User: I want to learn what makes a minibinder better against guanylate kinase from Vampirovibrio, the enzyme family that passes phosphate from ATP to GMP. Here are the two chains.
Target, guanylate kinase: MDDPTAMNPTIPGRIYIITGPSGVGKGSLCQLLLEAEPRLRLSVSATSRIMRAGETDGVSYHFKTRPEFEAMIAHDQAQPDPILHELLEWAEYNGNYYGTPRQAVEETLSNGGDMLLEIETQGALQVKRKFEAACLLFIAPPSFEELERRLRVRGTEAEPDIENRLRLSRHEMTLQDQFDYVLVNENLKTCLQAIQAIIHQKQGAGVGG
Starting binder, 69 residues: MLKLKKLIVTANLKNRKDAKEFERDIIEFLKENDDDDDDDDDDIKVKRVLRPSKKKKNTYIFEFLFYED

Backbone model:
Amino acid sequence: MDDPTAMNPTIPGRIYIITGPSGVGKGSLCQLLLEAEPRLRLSVSATSRIMRAGETDGVSYHFKTRPEFEAMIAHDQAQPDPILHELLEWAEYNGNYYGTPRQAVEETLSNGGDMLLEIETQGALQVKRKFEAACLLFIAPPSFEELERRLRVRGTEAEPDIENRLRLSRHEMTLQDQFDYVLVNENLKTCLQAIQAIIHQKQGAGVGG
Amino acid sequence: MLKLKKLIVTANLKNRKDAKEFERDIIEFLKENDDDDDDDDDDIKVKRVLRPSKKKKNTYIFEFLFYED
């Protein structure tokens, strides 16, 4: 295998999307990947949620007002040319919008960098339809029963909230067969190394990759 | 005090040739891509279960077994 770190600036980068149920360690994996992979950049999402203490605009999120975000959605819905869209994907969760700004992603890719998206499963599928070369990574628990056990052992949530999370997780797990890779995260270091191997394989797979 | 650990990867790949290539690439990376490693560099054993799904015939399941302190 040729050395994938020998970057060719005329070869565009690739989108990597990490998703999966809450509690499987996605955030830790993303942090470790960013530290380990010099070509990889994290996409900063846009949100209509109010900034919390300790968050910074342009770093944690691109914070928008709800009308500003709705204007972005309306713009894209009225725009027939996807290259002029402001968002690659968006979703509403718990009364707030979340979305992926298109321009930053495409600038990183055209400069030969790779872009990491940590987004909801439905948003990941939206991006895949637009970028067939995107690499979809679903991080799964060993089983649904193990996910349920982990949620109940934490003891930080009331029973109705746990049931809601399990319902959402059950739905998300039905979508995993639409992903390019499903990884069971029983060991964080090994899961990270498997993702790194996938990234390096894609970087070395030839033109365009 | 070695403990047996497992990594399961399900991948959508075009064919068995690609699946064999994928398996080889992951194993090489898990060994840190270096043939000049320590005395006992083969702590990773691969037990692969390659079963194309009847509904998803390009889906391959890999089970990597390894020992860790």
How does this design sit on the target?

Expert: The structures and binding outcomes discussed here are all computed predictions; none of them has been measured. In the starting model, the binder's strand 1 runs along a target strand, with backbone H-bonds from I8 to V184, T10 to V182 and N12 to D180. Between them, L7 rests on T190, V9 on L183 and A11 on Y181, while N12's side chain H-bonds to the backbone of F179. The binder's helix 1 covers a target helix: F22 lies against Y181 and I198, F29 spans Q193, Q196, A197 and H200, L30 meets Q193, and D25 H-bonds to Q201. From strand 3, F66 reaches T190 and E68 H-bonds to N187.

User: Take K6I+V9H+F22W+D25E, two edits on strand 1 and two on helix 1. What happens?

Expert: This variant is a predicted loss, so the starting design remains the parent. In the parent, K6 grazes E186, V9 rests on L183, F22 lies against Y181 and I198, and D25 H-bonds to Q201. The model finds no trustworthy pose for the variant, so its new contacts can't be read. One inference is that K6I gives up a positive charge near acidic E186 and V9H puts a more polar ring against greasy L183. With four edits made together, none can be singled out for blame.

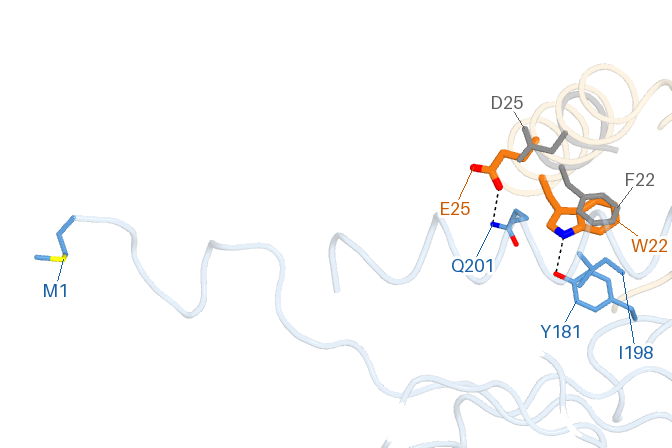
F22W and D25E near target residues Y181, I198 and Q201, with the old side chains in gray, the new ones in orange and the target's residues in blue. Throughout, dashed lines are the polar contacts of just the one model drawn; the text goes by what most predictions agree on, which may be fewer bonds.

User: What does K5G do, near the start of strand 1?

Expert: It brings a large predicted gain, and K5G joins the parent. K5 has no steady contact with the target, whereas G5 lightly touches E186. Next door, K6 now makes a backbone H-bond to E186, while E68 loses its H-bond to N187. Glycine has no side chain, so a plausible inference is that removing the long lysine lets this end of the strand sit closer to the target.

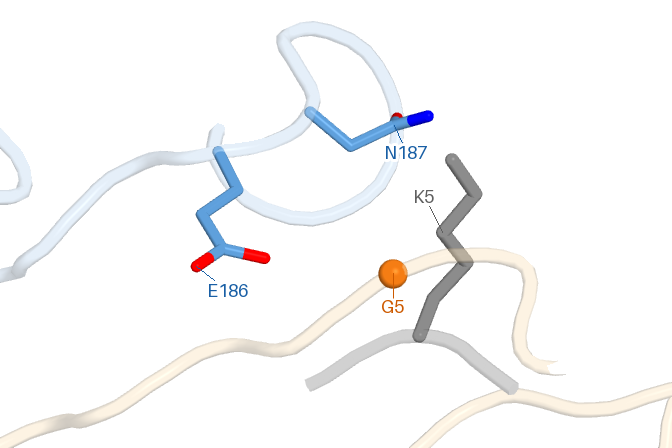
K5G at the start of the binder's strand 1, beside target residues E186 and N187.

User: Next is L7V, two positions along the same strand. How does it fare?

Expert: Predicted affinity stays about the same, so the parent keeps L7. The leucine rests on T190; V7 touches T190 as well as L183, C191 and A194. Elsewhere, D25 meets Q201, I26 meets A197 and K6's side chain lies on E186, but K6 loses its backbone H-bond to E186 and F29 loses Q193. Both residues are greasy and close in size, which may be why the exchange is nearly neutral. The longer contact list doesn't translate into a predicted gain.

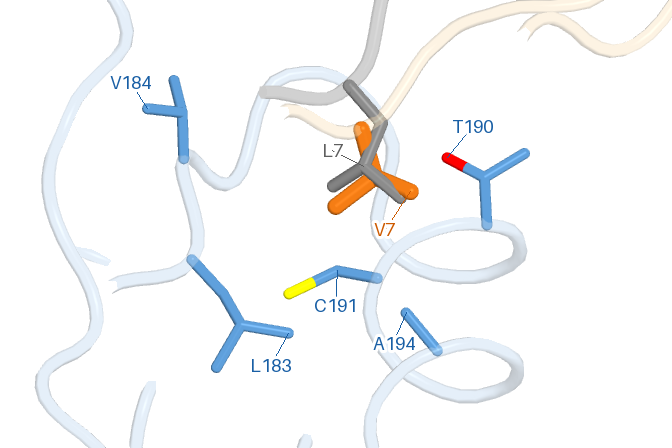
L7V on strand 1, facing target residues L183, T190, C191 and A194.

User: And D34Y, at the far end of helix 1?

Expert: Predicted affinity decreases sharply, and the parent is unchanged. D34 has no steady partner on the target. Y34 finds some, but only in passing: K189, T190 and Q193. I26 also gains A197, while K6 loses its backbone H-bond to E186. That lost bond is a weak explanation, because L7V loses it too with no real predicted change. The contacts leave the size of this drop unexplained.

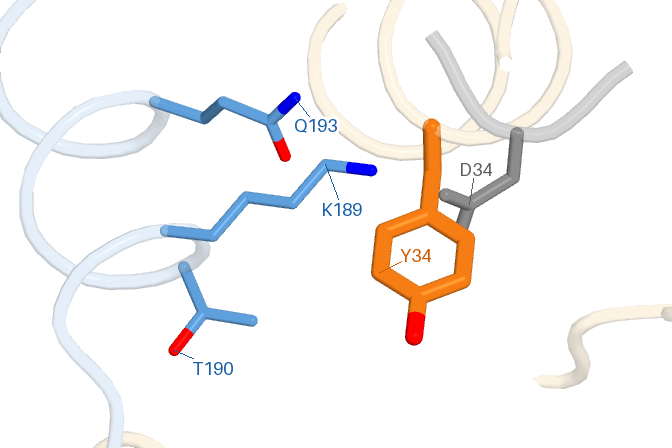
D34Y at the end of helix 1, near target residues K189, T190 and Q193.

User: What about I8T, in the middle of strand 1?

Expert: The variant shows a predicted gain, and I8T is carried forward. I8 holds V184 in two ways, through a backbone H-bond and through its side chain, and T8 keeps both. The listed contacts therefore don't account for the improvement. Threonine is more polar than isoleucine, so one cautious inference is that this spot prefers a side chain with a hydroxyl to a purely greasy one.

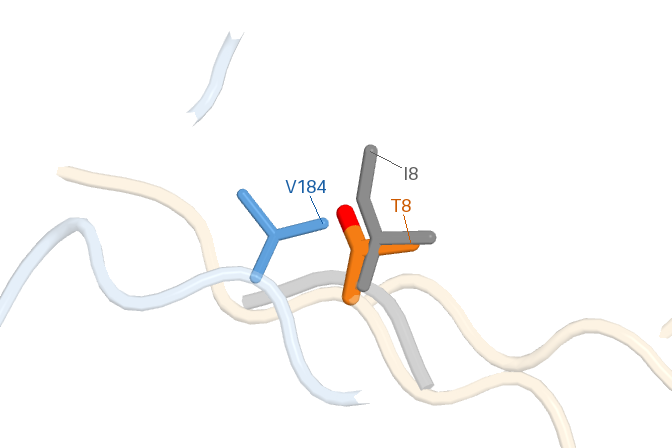
I8T on strand 1, against target residue V184.

User: Then V9I, right beside it?

Expert: There is no clear predicted change, and V9 stays in the parent. Valine and isoleucine both lie against L183. With I9, K6 also rests on E186 and I26 on A194, yet these extras bring no visible benefit. The inference is simple: both side chains are greasy and branched, and L183 seems to accept either.

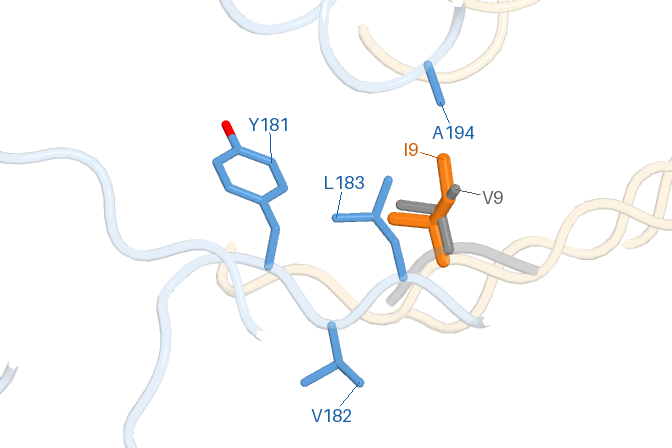
V9I on strand 1, with target residues L183 and A194 among those drawn.

User: Now helix 1 again, with I26T. What is the result?

Expert: This one is a predicted loss, so I26 stays. Isoleucine only brushes A197, and T26 does the same, so the direct contact looks unchanged. Threonine is the more polar of the two, and a likely inference is that this position prefers a fully greasy side chain even where its contact with the target is slight.

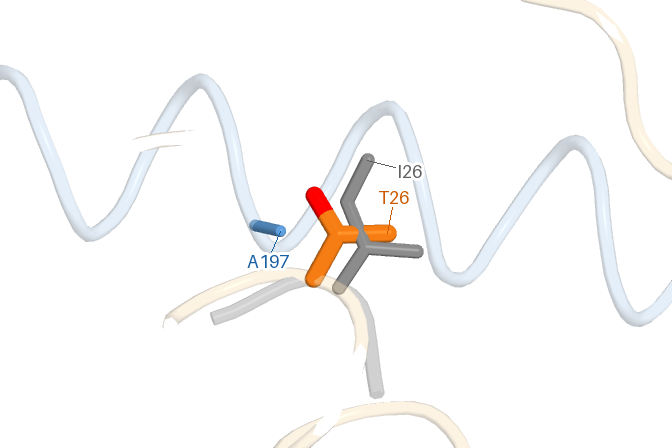
I26T on helix 1, near target residue A197.

User: F66V is on strand 3, away from both main contact surfaces. What does it do?

Expert: It causes a large predicted loss, and the parent keeps F66. Phenylalanine rests on T190, and V66 still reaches the same residue. K6 even gains contact with E186. What clearly changes is bulk: valine is much smaller and has no aromatic ring. The missing size may matter, though the target contacts alone don't show how.

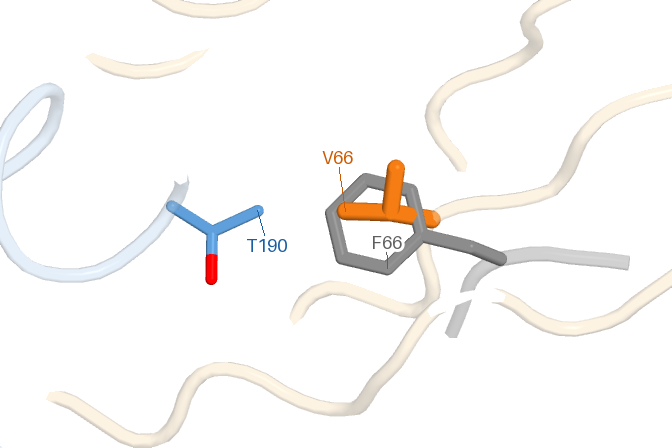
F66V on strand 3, facing target residue T190.

User: How about N33A, close to the end of helix 1?

Expert: Predicted affinity barely moves, and N33 stays in the parent. N33 makes no steady contact with the target, while A33 lightly touches K189 and Q193. K6 also rests on E186. As N33 has no evident job at the interface, it makes sense that a small, neutral alanine can replace it at little cost.

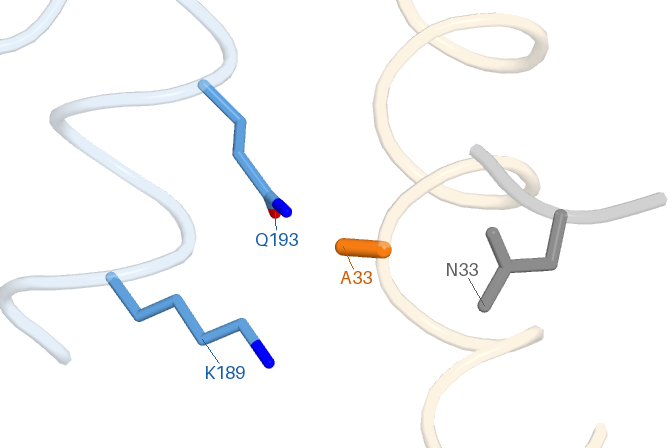
N33A near target residues K189 and Q193, with the old binder laid onto the new pose.

User: Here is another group: K6Y+L13Q+I26S+L30I. What does the model say?

Expert: Predicted affinity falls far, so the parent holds. Before the edits, K6 grazes E186, L13 in the loop after strand 1 grazes Y181, I26 grazes A197, and L30 lies on T190 and Q193. No reliable pose emerges for the variant, so what replaces those contacts is unknown. By inference, K6Y removes a charge that suits E186, while L13Q and I26S make two greasy positions polar. The I26S part agrees with the loss from I26T, but the group doesn't isolate any single edit.

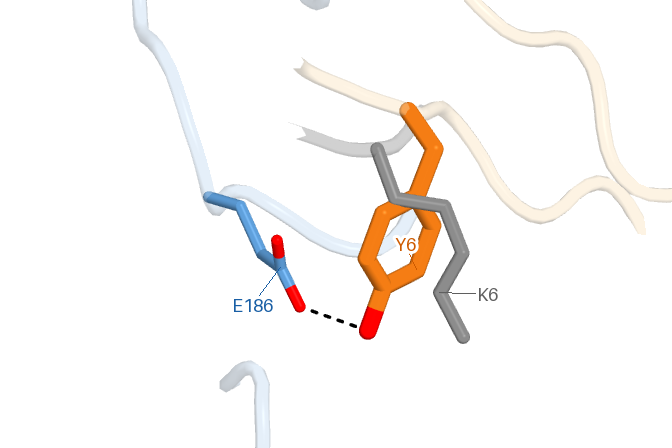
K6Y on strand 1, beside target residue E186.

User: Back to position 8, where the parent now has threonine. What does T8A do?

Expert: It produces a large predicted loss, and T8 stays. A8 keeps the backbone H-bond to V184 and still touches that residue, but the neighbouring L7 loses its contact with T190. Alanine is smaller than threonine and has no hydroxyl. Isoleucine lacks the hydroxyl too and also does less well here, so the hydroxyl is a reasonable, unproven explanation for the preference; size alone doesn't fit, since isoleucine is the largest of the three.

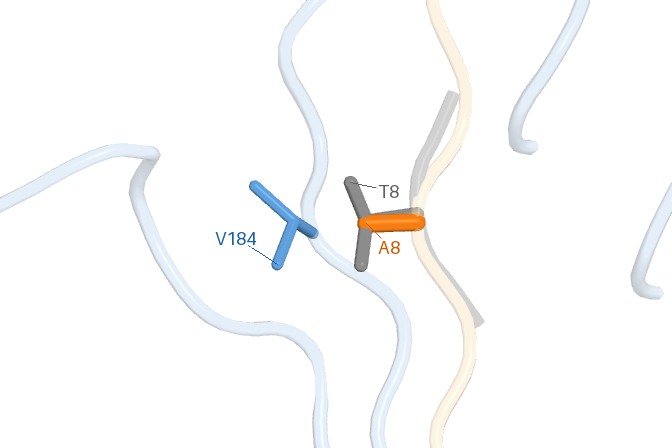
T8A on strand 1, against target residue V184.

User: Two positions further on, what about T10W?

Expert: The variant suffers a large predicted loss, and the parent keeps T10. The backbone H-bond to V182 survives, W10's side chain now lies against V182, and D25 regains an H-bond to Q201. On paper that is more contact, not less. Tryptophan is far bulkier than threonine, so the inference is that this place on the strand has little room for it, whatever it touches.

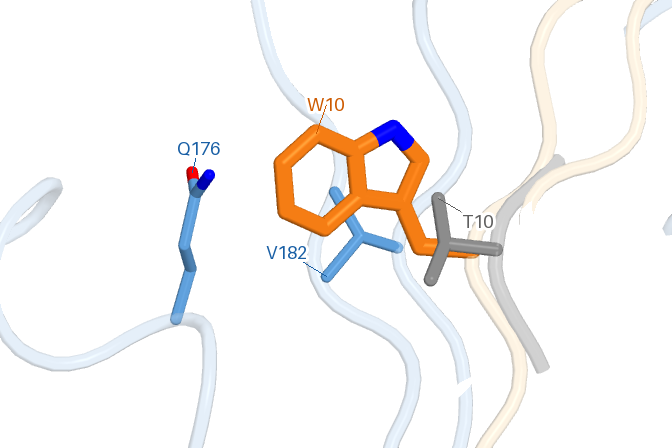
T10W on strand 1, near target residues V182 and Q176.

User: Consider N12Q+D25N+N33A+D34Y, with one edit on strand 1 and three on helix 1. Where does that lead?

Expert: Predicted affinity increases plainly, and all four edits enter the parent. N12 pairs with D180 through its backbone. Q12 keeps that pairing, rests on D180 and adds side-chain H-bonds to the backbone of D177 and F179; glutamine's extra length may help it reach them. N25 still brushes Q201 but no longer A197, A33 lies against Q193, and Y34 H-bonds to T190. F66 loses its contact with T190.

The credit can't be divided. N33A alone is about neutral, and D34Y alone is a large predicted loss in an earlier parent, so Y34 appears to depend on its surroundings.

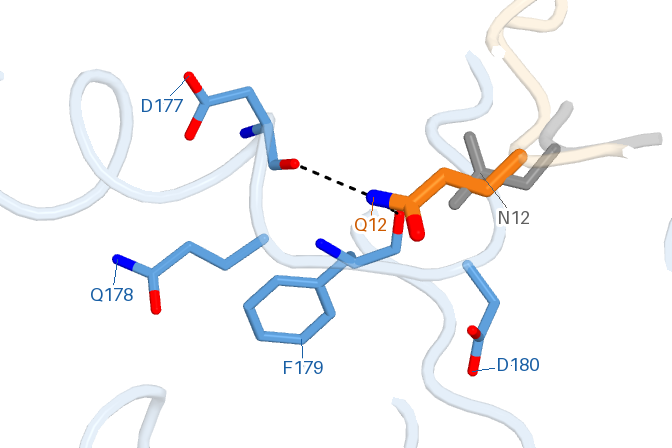
N12Q at the end of strand 1, with target residues D177, F179 and D180.

User: On that new parent, what does K6P+L7V+A11F+F29W do?

Expert: It is a large predicted loss, and none of the four is kept. In this parent, K6 forms a salt bridge with E186, L7 rests on T190 and A194, A11 on Y181, and F29 spans Q193, Q196, A197 and H200. The variant has no dependable pose to compare with these. Proline can't carry lysine's charge, so losing the salt bridge is a fair inference for part of the damage. A11F and F29W also add bulk at positions already in contact, but the blame can't be shared out.

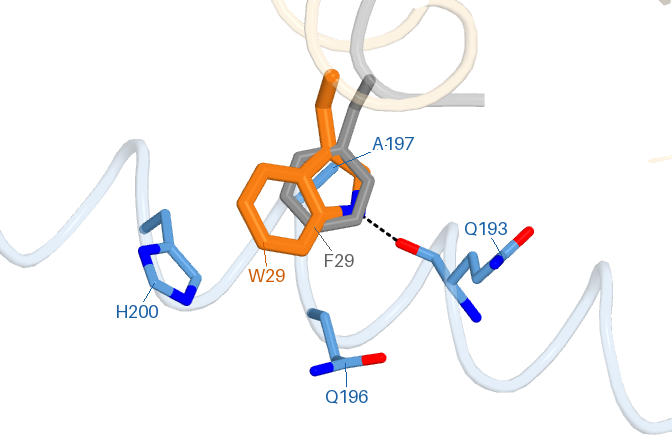
F29W on helix 1, facing target residues Q193, Q196, A197 and H200.

User: Does I26T behave differently in this parent?

Expert: It is again a predicted loss, and this time a large one, so I26 stays. Isoleucine brushes A194 and A197; T26 touches only A197. Y34 also loses its H-bond to T190. Two contacts appear, a salt bridge from D37 to K189 and F66 resting on T190, but they don't rescue the variant. The inference is the same as before: a greasy side chain suits position 26 better than a more polar one.

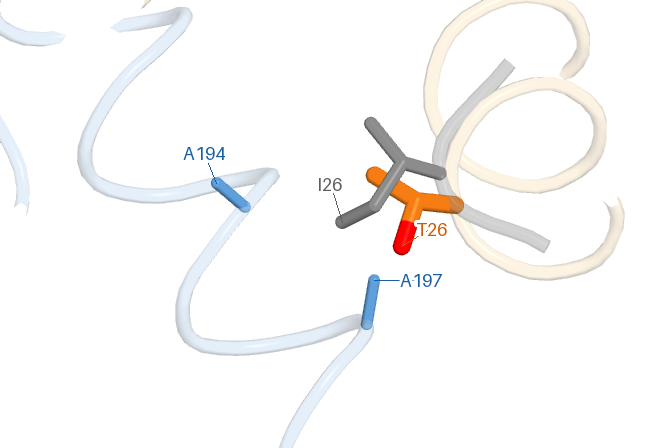
I26T on helix 1, near target residues A194 and A197.

User: And L7V in this parent?

Expert: The predicted outcome is about level, and L7 is retained. Leucine and valine both lie against T190 and A194, and no other contact changes. Two greasy side chains of similar size seem to do the same work here, which matches the earlier result at this position.

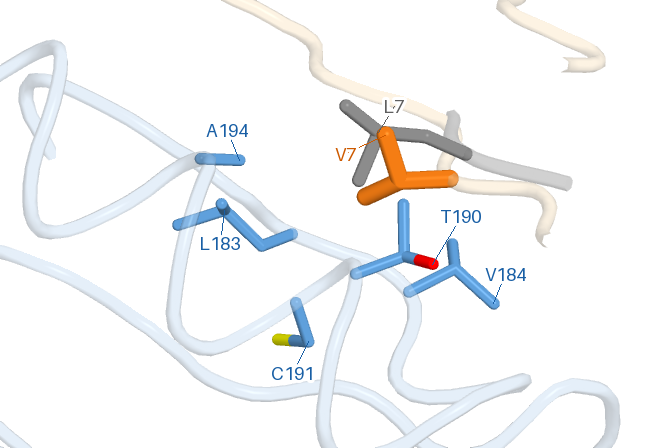
L7V on strand 1, facing target residues T190 and A194.

User: What about F29L, in the middle of helix 1?

Expert: Predicted affinity drops steeply, and F29 stays. The phenylalanine spans Q193, Q196, A197 and H200, whereas L29 holds on to A197 alone. L30 gains T190, but Y34 loses its H-bond to the same residue. Leucine is greasy but smaller and has no aromatic ring, so the likely reason is that it can't cover the same stretch of the target helix.

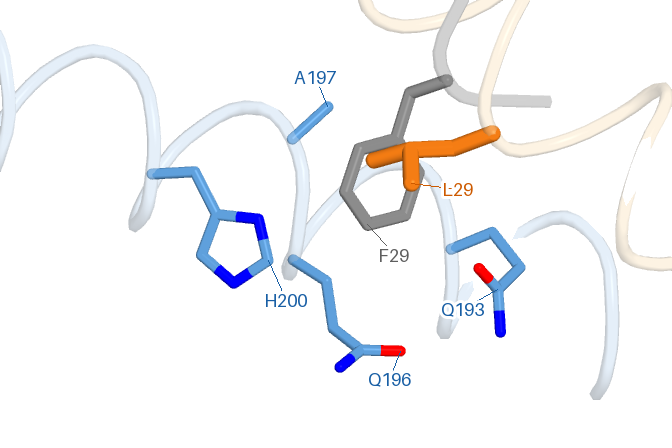
F29L on helix 1, facing target residues Q193, Q196, A197 and H200.

User: Which design comes out best, and what does this target want from a binder?

Expert: The best is the parent that carries K5G, I8T, N12Q, D25N, N33A and D34Y, a large predicted gain over the starting design.
Final binder: MLKLGKLTVTAQLKNRKDAKEFERNIIEFLKEAYDDDDDDDDDIKVKRVLRPSKKKKNTYIFEFLFYED

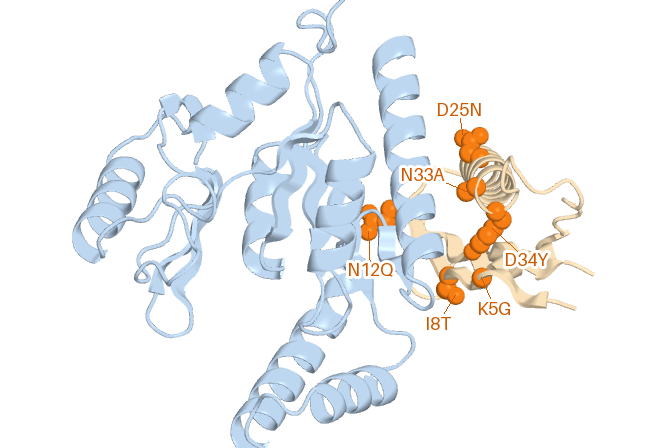
The whole final complex, with the target in pale blue, the binder in pale orange and the side chains that differ from the start as orange spheres.

The predictions favor a binder that pairs its strand 1 with target residues V184, V182 and D180, and lays a helix across the target's helix from T190 to Q201.

On the strand, position 8 favors threonine over isoleucine, and alanine is much worse. Position 10 also favors threonine; tryptophan is costly there even though it adds contact. Positions 7 and 9 need modest greasy side chains: leucine or valine at 7, valine or isoleucine at 9. Glycine is much better than lysine at position 5. Keeping lysine at position 6 makes sense opposite E186, but its replacements were only tried in groups, so its own value is unproven. Glutamine at position 12 fits the backbone of D177 and F179, with the same caution.

On the helix, position 29 wants the broad aromatic ring of phenylalanine. Leucine loses most of its contacts, and tryptophan appears only within a losing group. Position 26 should stay greasy, as threonine is worse in both parents where it is tried. F22, on Y181 and I198, and L30, on Q193, are sensible to keep, though no variant tests either alone. Alanine is tolerated at position 33. Tyrosine at 34 needs care: it is harmful alone in one parent, yet part of a winning group in another.

On strand 3, phenylalanine at position 66 is strongly favored over valine, even though its contact with T190 comes and goes. That is the broader lesson: more contacts don't guarantee a predicted gain. Avoid excess bulk at position 10, polar replacements at 26 and smaller side chains at 29 and 66, and test grouped edits one at a time before trusting any of them.